# Designing a nanobody against a nucleotidyltransferase domain

The target is the polymerase beta nucleotidyltransferase domain-containing protein from Patescibacteria group.

Target sequence: MKTNPLSKYQDKISELAQKHHISYLALFGSHARGEAKQDSDIDLLVDFKRTPDLIELYDAEQDYARLLKKDLDFVTVGGLNKYIKPYILPDLITLYGTRPTSIS

Starting nanobody (VHH), numbered sequentially along the chain: EVQLVESGGGQVETGGSLRLSCQASGSTLRIYMSAWFRQRPGKEREFVATIFSASGYTTYGSSVKGRFTISRDNAKSTVYLQMNSLKPEDTAVYYCYATVYLDDSWGQGTQVTVSS

Co-folded model of the target and the binder:
Amino acid sequence: MKTNPLSKYQDKISELAQKHHISYLALFGSHARGEAKQDSDIDLLVDFKRTPDLIELYDAEQDYARLLKKDLDFVTVGGLNKYIKPYILPDLITLYGTRPTSIS
Amino acid sequence: EVQLVESGGGQVETGGSLRLSCQASGSTLRIYMSAWFRQRPGKEREFVATIFSASGYTTYGSSVKGRFTISRDNAKSTVYLQMNSLKPEDTAVYYCYATVYLDDSWGQGTQVTVSS
């Protein structure tokens, strides 16, 4: 059974995704693998409906960090190197939206 | 805007160890992920190890897992690759890699040669 460890935040996750024009948000890393400890920071993979500038990206990151009360790795789909994808993609847990074809 | 400089390469005998360093400079704020790749003679560039900046999450290529360890010193903006139990097939140019939001950067590479 695939467990979403952030399910209690789902309404706010969706609200922020709409606010920031996010098309896809997913969890990876220790939280997605069920290996996170109490103080583990959070790894998020994000895609936007259009390419954000640095300020837009920072604002989105800060809103999610504030919501989740954790530091984040806020990695864009476009910033994910093709050689690293096979080590990240199998563990993705979708939090919002539709997984883009570039990483299907 | 981010520049990566590798060091620590050289020659070593089979079974030996080396520690590679990669120092980041320039706009190093917001490095999300750092990694090591290598290119063996006549082969395509291949993944070695990665470490994510906030979580410290690491992954390793299957050929190096258990022998290589990636680590980071945030105060020095430096990423390390500890390479133990080296084999001749580890001979390659090793490249440092980092991502900064929407961009990525590669180092120039450092040669590691493992003799029989």
């Amino acid at each position: 059974m695939k467990t979403n460890p952030l399910s209690k935040y789902q309404d706010k996750i969706s609200e922020l995704a709409q606010k920031h024009h996010i098309s896809y948000l997913a969890l990876f890393g220790s939280h997605a693998r069920g290996e996170a400890k109490q103080d583990s920071d959070i790894d998020l993979l994000v895609d936007f409906k259009r390419t954000p500038d640095l300020i837009e990206l920072y604002d989105a990151e800060q809103d999610y960090a504030r919501l989740l009360k954790k530091d984040l790795d806020f990695v864009t789909v476009g910033g994910l190197n093709k050689y690293i994808k096979p080590y990240i993609l199998p563990d993705l847990i979708t939090l919002y939206g539709t997984r883009p074809t570039s990483i299907s | 805007e981010v520049q990566l400089v590798e060091s620590g390469g050289g020659q070593v005998e089979t079974g030996g160890s080396l520690r590679l360093s990669c120092q980041a400079s320039g706009s190093t704020l917001r490095i999300y992920m750092s990694a090591w790749f290598r290119q063996r003679p006549g082969k395509e560039r291949e993944f070695v190890a990665t470490i994510f900046s906030a979580s410290g999450y690491t992954t390793y290529g299957s050929s190096v897992k258990g022998r290589f360890t990636i680590s980071r010193d945030n105060a020095k903006s430096t990423v390390y690759l500890q390479m133990n139990s080296l084999k001749p097939e580890d001979t390659a140019v090793y490249y440092c890699y980092a991502t900064v939001y929407l961009d990525d950067s590669w180092g120039q590479g450092t040669q590691v040669t493992v003799s029989s």

Every structure and every ranking below comes out of structure prediction; nothing here has been measured.

## The CDR2 tip

The first mutant carries A54G, in CDR2, and uses the starting nanobody as its template, meaning the best design so far. It ranks worse, so the template stays as it is. In the template, Ala54 sits against the target's Asp71, Leu72 and Asp73, and its backbone hydrogen-bonds to Asp73. With glycine, the model no longer settles on a reliable arrangement, so there are no new contacts to read. Losing the small nonpolar side chain may be enough to loosen this close fit.

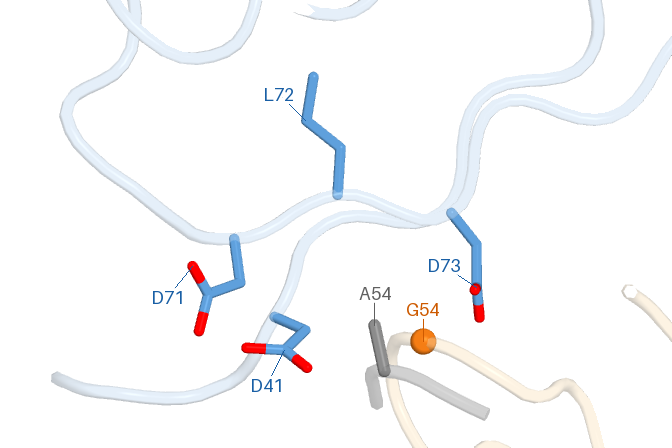
Close-up of A54G, with the old side chain in gray, the new one in orange and target residues Asp41, Asp71, Leu72 and Asp73 in blue. Each close-up shows one of several predicted models, with close polar atoms joined by dashes; the text follows the consensus of the predictions, so the two can differ.

Next door in CDR2, the swap is S55R. This mutant also ranks worse, and the template is unchanged. Ser55 is a small polar residue among acids: it lies against the target's Asp41, hydrogen-bonds to Asp43 and Asp73, and adds a backbone hydrogen bond to Asp73. Arginine's positive charge might look welcome here, yet the predicted pose becomes unreliable. The likeliest reason is size, since arginine is far bulkier than the serine it replaces.

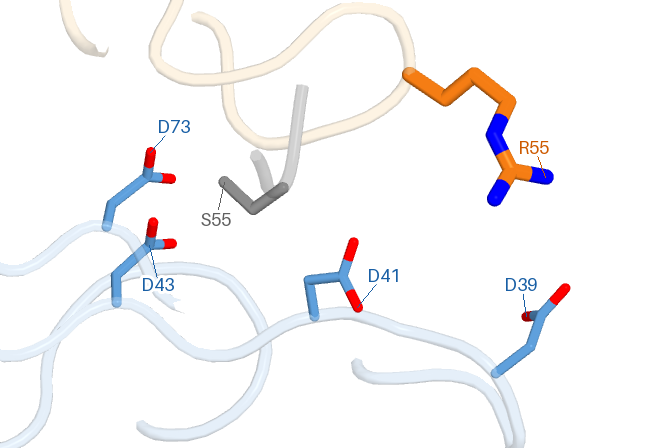
Close-up of S55R, the variant laid onto the earlier design's pose, near target residues Asp39, Asp41, Asp43 and Asp73.

## The CDR1 arginine and the CDR2 phenylalanine

R30L changes a CDR1 residue. The modelled interaction gets weaker, and arginine stays in the template. Arg30 forms a salt bridge with the target's Glu61. Leucine has no charge to offer that acid, which probably explains the drop, though the mutant's pose is too uncertain to show what leucine does instead.

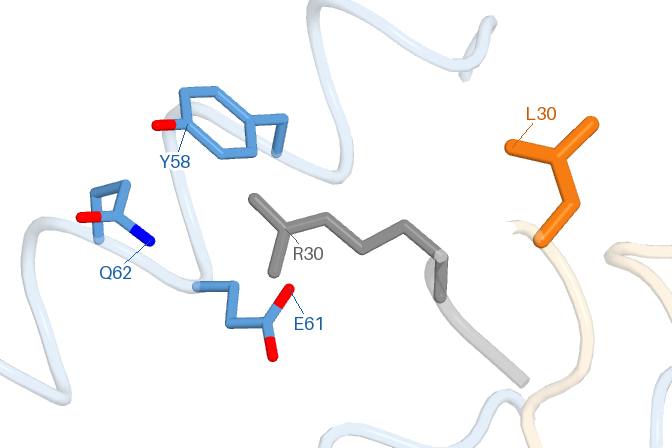
Close-up of R30L, with target residues Tyr58, Glu61 and Gln62.

F52R places an arginine in the middle of CDR2. This mutant ranks far worse, and the template keeps its phenylalanine. Phe52 rests against the target's Phe28, Asp73, Val75 and Ile88, a mostly nonpolar set of neighbors. No dependable pose comes back for the arginine version. A charged side chain is presumably a poor replacement for an aromatic ring there, even with Asp73 close by.

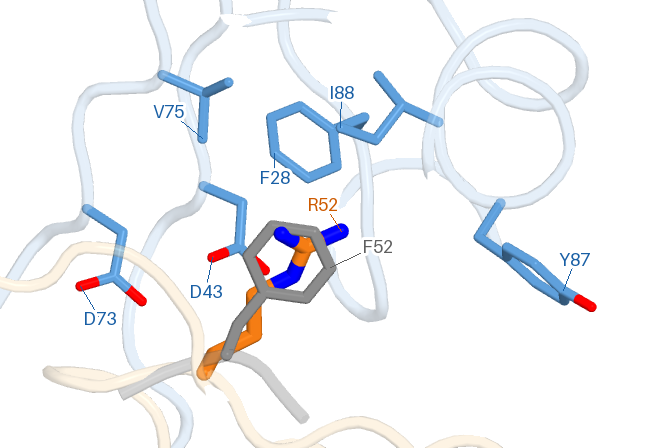
Close-up of F52R, with target residues Phe28, Asp43, Asp73, Val75, Tyr87 and Ile88.

## The CDR3 loop

Two CDR3 swaps arrive together in the next mutant, L102F and D104E. It ranks better than the template and replaces it, so both swaps are carried forward. Leu102 touches the target's Leu57 and Thr76; Phe102 keeps both and also reaches Pro52 and Gly78. Residue 104 makes only marginal contact with Asn81, as aspartate or as glutamate. The larger aromatic side chain at 102 offers a plausible reason for the gain, but the pair was modelled together, so the credit cannot be divided.

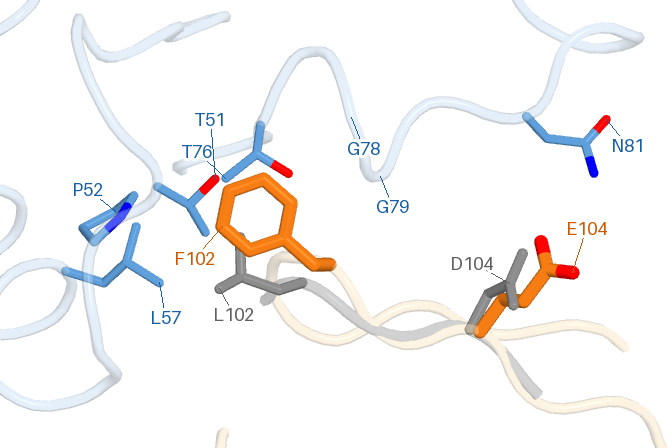
Close-up of L102F and D104E, with target residues Thr51, Pro52, Leu57, Thr76, Gly78, Gly79 and Asn81.

The following mutant combines T99N with F102L, both in CDR3. It ranks worse, and the template keeps Thr99 and Phe102. Residue 99 grazes the target's Gly79 before and after the swap. At 102, the phenylalanine's contacts with Pro52, Leu57, Thr76 and Gly78 give way to a single one, between leucine and Leu54. That smaller contact area may explain the loss, although a cost from asparagine cannot be ruled out.

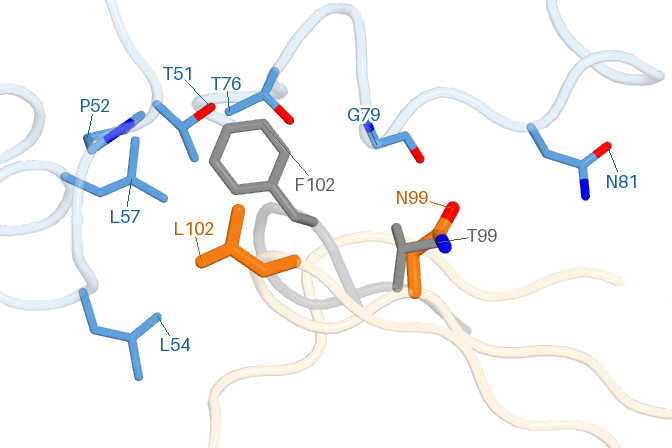
Close-up of F102L and T99N, with target residues Thr51, Pro52, Leu54, Leu57, Thr76, Gly79 and Asn81.

## The end of CDR2 and the acidic patch

T59I is a swap near the end of CDR2. The modelled interaction gets stronger, and Ile59 joins the template. Thr59 lies against the target's Tyr87; isoleucine keeps that contact and adds Ile88. Trading a polar hydroxyl for a larger, fully nonpolar side chain plausibly suits these two neighbors, and because this swap was made alone, the gain belongs to it.

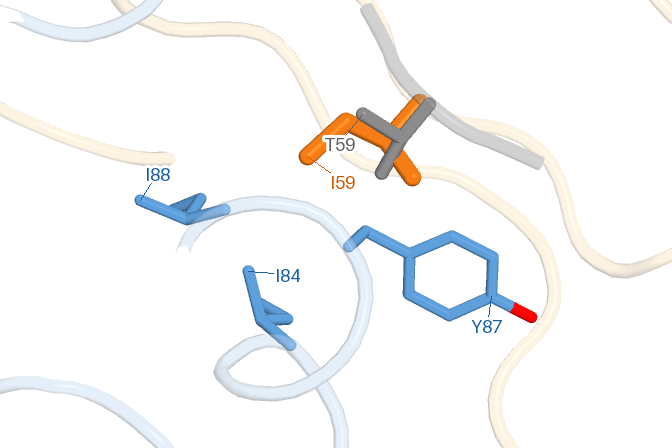
Close-up of T59I, with target residues Ile84, Tyr87 and Ile88.

R30K in CDR1 and S55A in CDR2 are modelled together. The pair ranks worse, leaving the template as it was. Lys30 keeps the positive charge but loses the salt bridge with the target's Glu61, hydrogen-bonding to the backbone of Leu72 instead. Ala55 still touches Asp41 and keeps its backbone hydrogen bond to Asp73, but the side-chain hydrogen bonds to Asp43 and Asp73 are gone. A new one from Ser53 to Asp73 does not make up the difference. Fewer polar links to the target's acids may be the cause; which swap costs more is unknown.

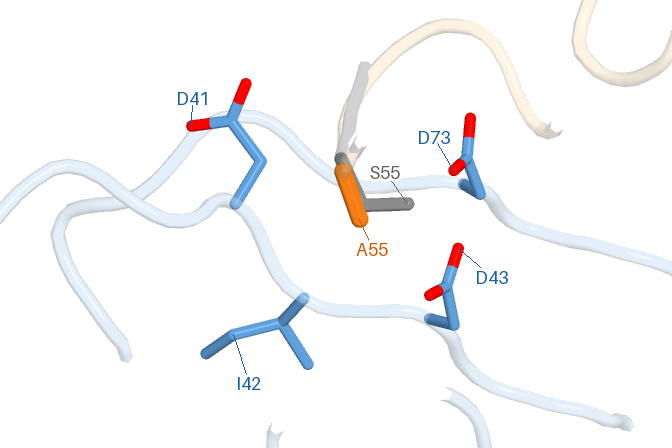
Close-up of S55A, with target residues Asp41, Ile42, Asp43 and Asp73.

## The CDR3 shoulder and the Arg33 side

T99W puts a large aromatic residue in CDR3. This mutant ranks worse, and threonine stays in the template. Trp99 does gain contact, lying against the target's Gly78 and Gly79 where Thr99 only grazes Gly79. Elsewhere, however, the binder's Tyr101 loses its hydrogen bond to Glu61, Tyr32 loses touch with Asp73, and Phe102 exchanges Thr51 for Leu54. Tryptophan's bulk may be shifting its neighbors out of place.

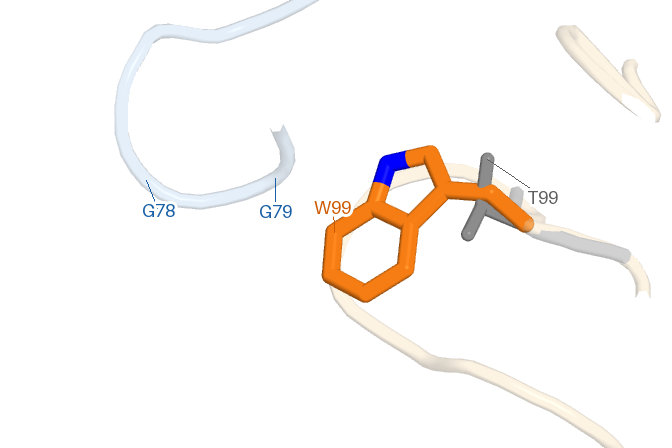
Close-up of T99W, with target residues Gly78 and Gly79.

In CDR2, Y57D swaps an aromatic residue for an acid. It ranks worse, and the template does not change. Tyr57 covers the target's Gly29 and Arg33. Asp57 stays near Gly29, contacts Ser30 and hydrogen-bonds to that residue's backbone, but no longer touches Arg33. It also brings a negative charge close to the target's Asp43, and repulsion between the two is a reasonable explanation.

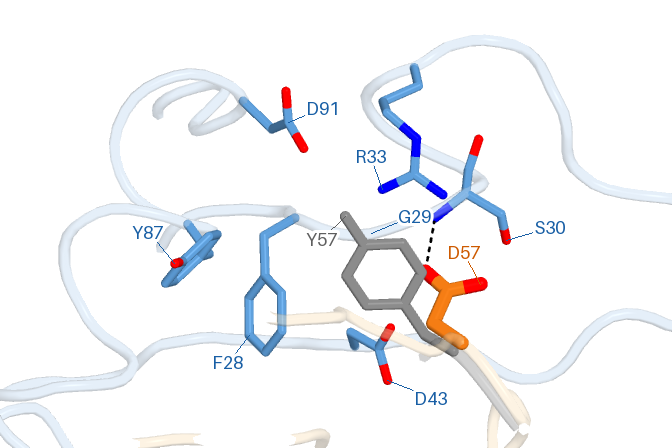
Close-up of Y57D, with target residues Phe28, Gly29, Ser30, Arg33, Asp43, Tyr87 and Asp91.

## CDR1 beside Glu61, CDR2 beside Arg33

Y32M is a swap in CDR1. The mutant ranks better, and Met32 enters the template. Tyr32 hydrogen-bonds to the target's Glu61 and also touches Asp73 and Phe74. Methionine gives up Glu61 and keeps the other two. Meanwhile the binder's Arg30 gains a salt bridge with Asp73 and a hydrogen bond to the backbone of Leu72, while Tyr101 loses contact with Leu54. The arginine's added charge pairing may outweigh the lost tyrosine hydrogen bond.

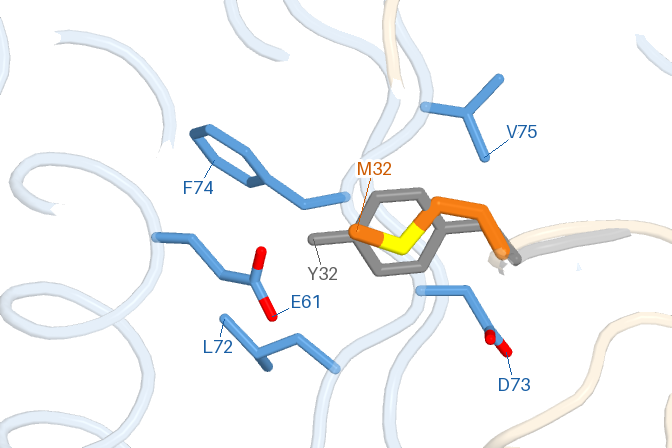
Close-up of Y32M, with target residues Glu61, Leu72, Asp73, Phe74 and Val75.

Y57L tries a nonpolar residue at the CDR2 position facing Arg33. It ranks worse than the template, which keeps its tyrosine. Leu57 touches the target's Phe28 and Gly29 but, unlike Tyr57, does not reach Arg33. A smaller side chain without an aromatic ring is probably a weaker partner for that arginine.

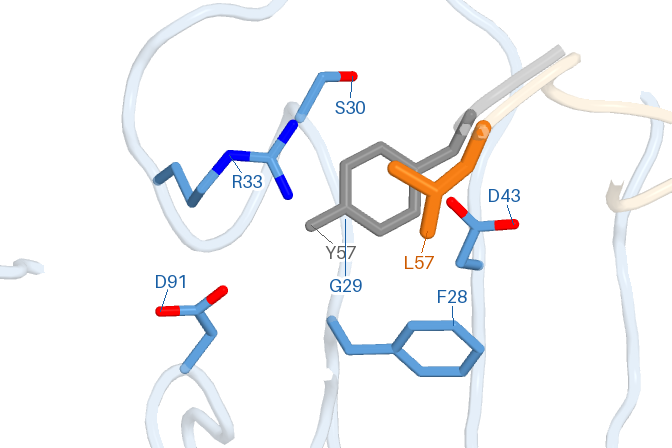
Close-up of Y57L, with target residues Phe28, Gly29, Ser30, Arg33, Asp43 and Asp91.

## Around the nonpolar surface

F102Q introduces a polar side chain in CDR3. It ranks level with the template, which is kept. Phe102 touches the target's Thr51, Pro52, Leu57, Thr76 and Gly78; glutamine replaces all of that with one hydrogen bond to Thr76. Nearby, the binder's Phe37, Ile59 and Tyr101 pick up contacts with Ile84, Ile88 and Leu54 respectively, while Tyr101 loses its backbone hydrogen bond to Thr76. These gains and losses may roughly cancel, which would make an aromatic ring at 102 helpful but not essential.

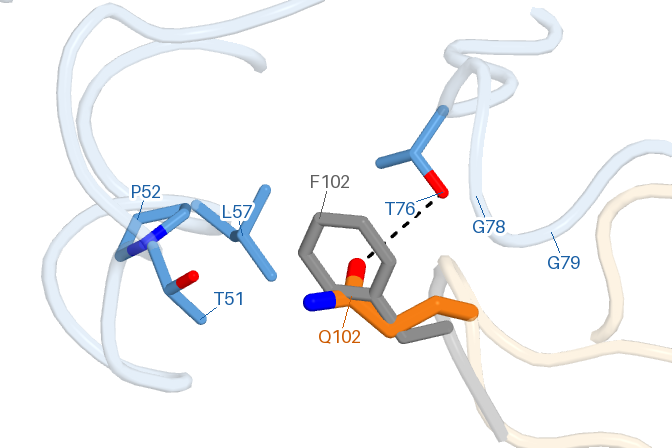
Close-up of F102Q, with target residues Thr51, Pro52, Leu57, Thr76, Gly78 and Gly79.

L29F in CDR1 comes paired with F102L in CDR3. The modelled interaction is essentially unchanged, and neither swap is carried forward. Phe29 keeps Leu29's contact with the target's Leu54 and adds Tyr58, as a larger ring might. Leu102 retains Thr76 and Gly78 but drops Thr51, Pro52 and Leu57. One change may offset the other, or both may matter little; the pair cannot say which.

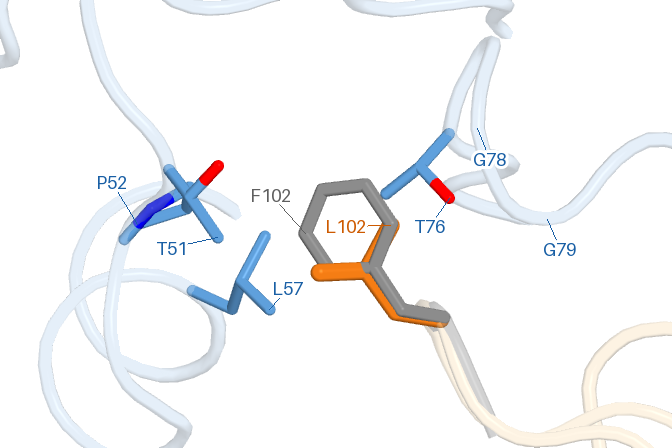
Close-up of F102L, with target residues Thr51, Pro52, Leu57, Thr76, Gly78 and Gly79.

I59T in CDR2 is combined with F102L in CDR3. This mutant ranks far worse, and the template holds. Thr59 touches the target's Tyr87, just as Ile59 does, and Leu102 loses only Thr51 and Pro52. The binder's Thr50 also loses Ile84, while Phe37 gains it. Less nonpolar surface is a possible reason, but these modest changes do not account for so large a drop.

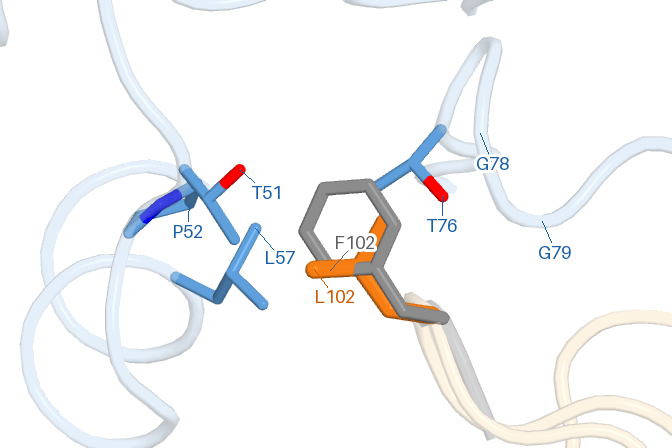
Close-up of F102L, with target residues Thr51, Pro52, Leu57, Thr76, Gly78 and Gly79.

F52Y adds a single hydroxyl to the central CDR2 ring. The mutant ranks worse, and phenylalanine remains. Tyr52 touches the same target residues as Phe52: Phe28, Asp73, Val75 and Ile88. The contacts therefore do not explain the result; the hydroxyl's polarity among largely nonpolar neighbors is one possible cost.

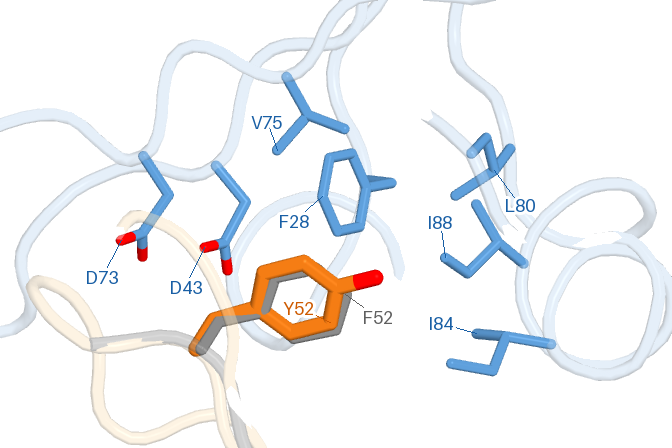
Close-up of F52Y, with target residues Phe28, Asp43, Asp73, Val75, Leu80, Ile84 and Ile88.

## The finished design

The overall best is the template carrying Y32M, T59I, L102F and D104E. It ranks far better than the starting nanobody, and its predicted interface is a confident one.

Final nanobody: EVQLVESGGGQVETGGSLRLSCQASGSTLRIMMSAWFRQRPGKEREFVATIFSASGYTIYGSSVKGRFTISRDNAKSTVYLQMNSLKPEDTAVYYCYATVYFDESWGQGTQVTVSS

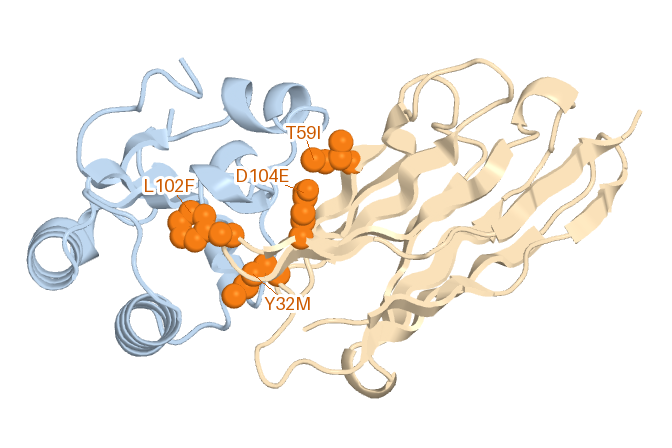
The whole final complex, with the target in pale blue, the binder in pale orange and the side chains that differ from the start as orange spheres.

## What this target wants from a binder

The predictions favor a binder that meets the target's acids with a few well-placed polar groups and covers its nonpolar surface with nonpolar side chains.

Position 30 wants arginine, which pairs with the target's Glu61 and, in the final design, Asp73. Leucine ranks worse there; lysine does too, though only alongside S55A. Beside it, methionine at 32 is favored over tyrosine.

The CDR2 tip wants small residues. Ala54 is favored over glycine, and Ser55 fits among Asp41, Asp43 and Asp73 where arginine does not. Alanine at 55 is less clear, having been modelled only with R30K. An acidic patch is not an invitation to place positive charge everywhere.

Position 52 wants phenylalanine: arginine is far worse, and even tyrosine costs something. Position 57 wants tyrosine, whose contact with Arg33 is lost with both aspartate and leucine. At 59, isoleucine is favored over threonine beside Tyr87.

CDR3 gives softer lessons. Phenylalanine at 102 covers the most surface, but glutamine ranks level with it, and leucine's results vary with the swaps beside it. Threonine at 99 is best left alone: tryptophan is worse, and asparagine was modelled only with another change. The separate effect of glutamate at 104 remains unknown.

What to avoid, then, is charge at 52, negative charge at 57, and bulk at 55 or 99.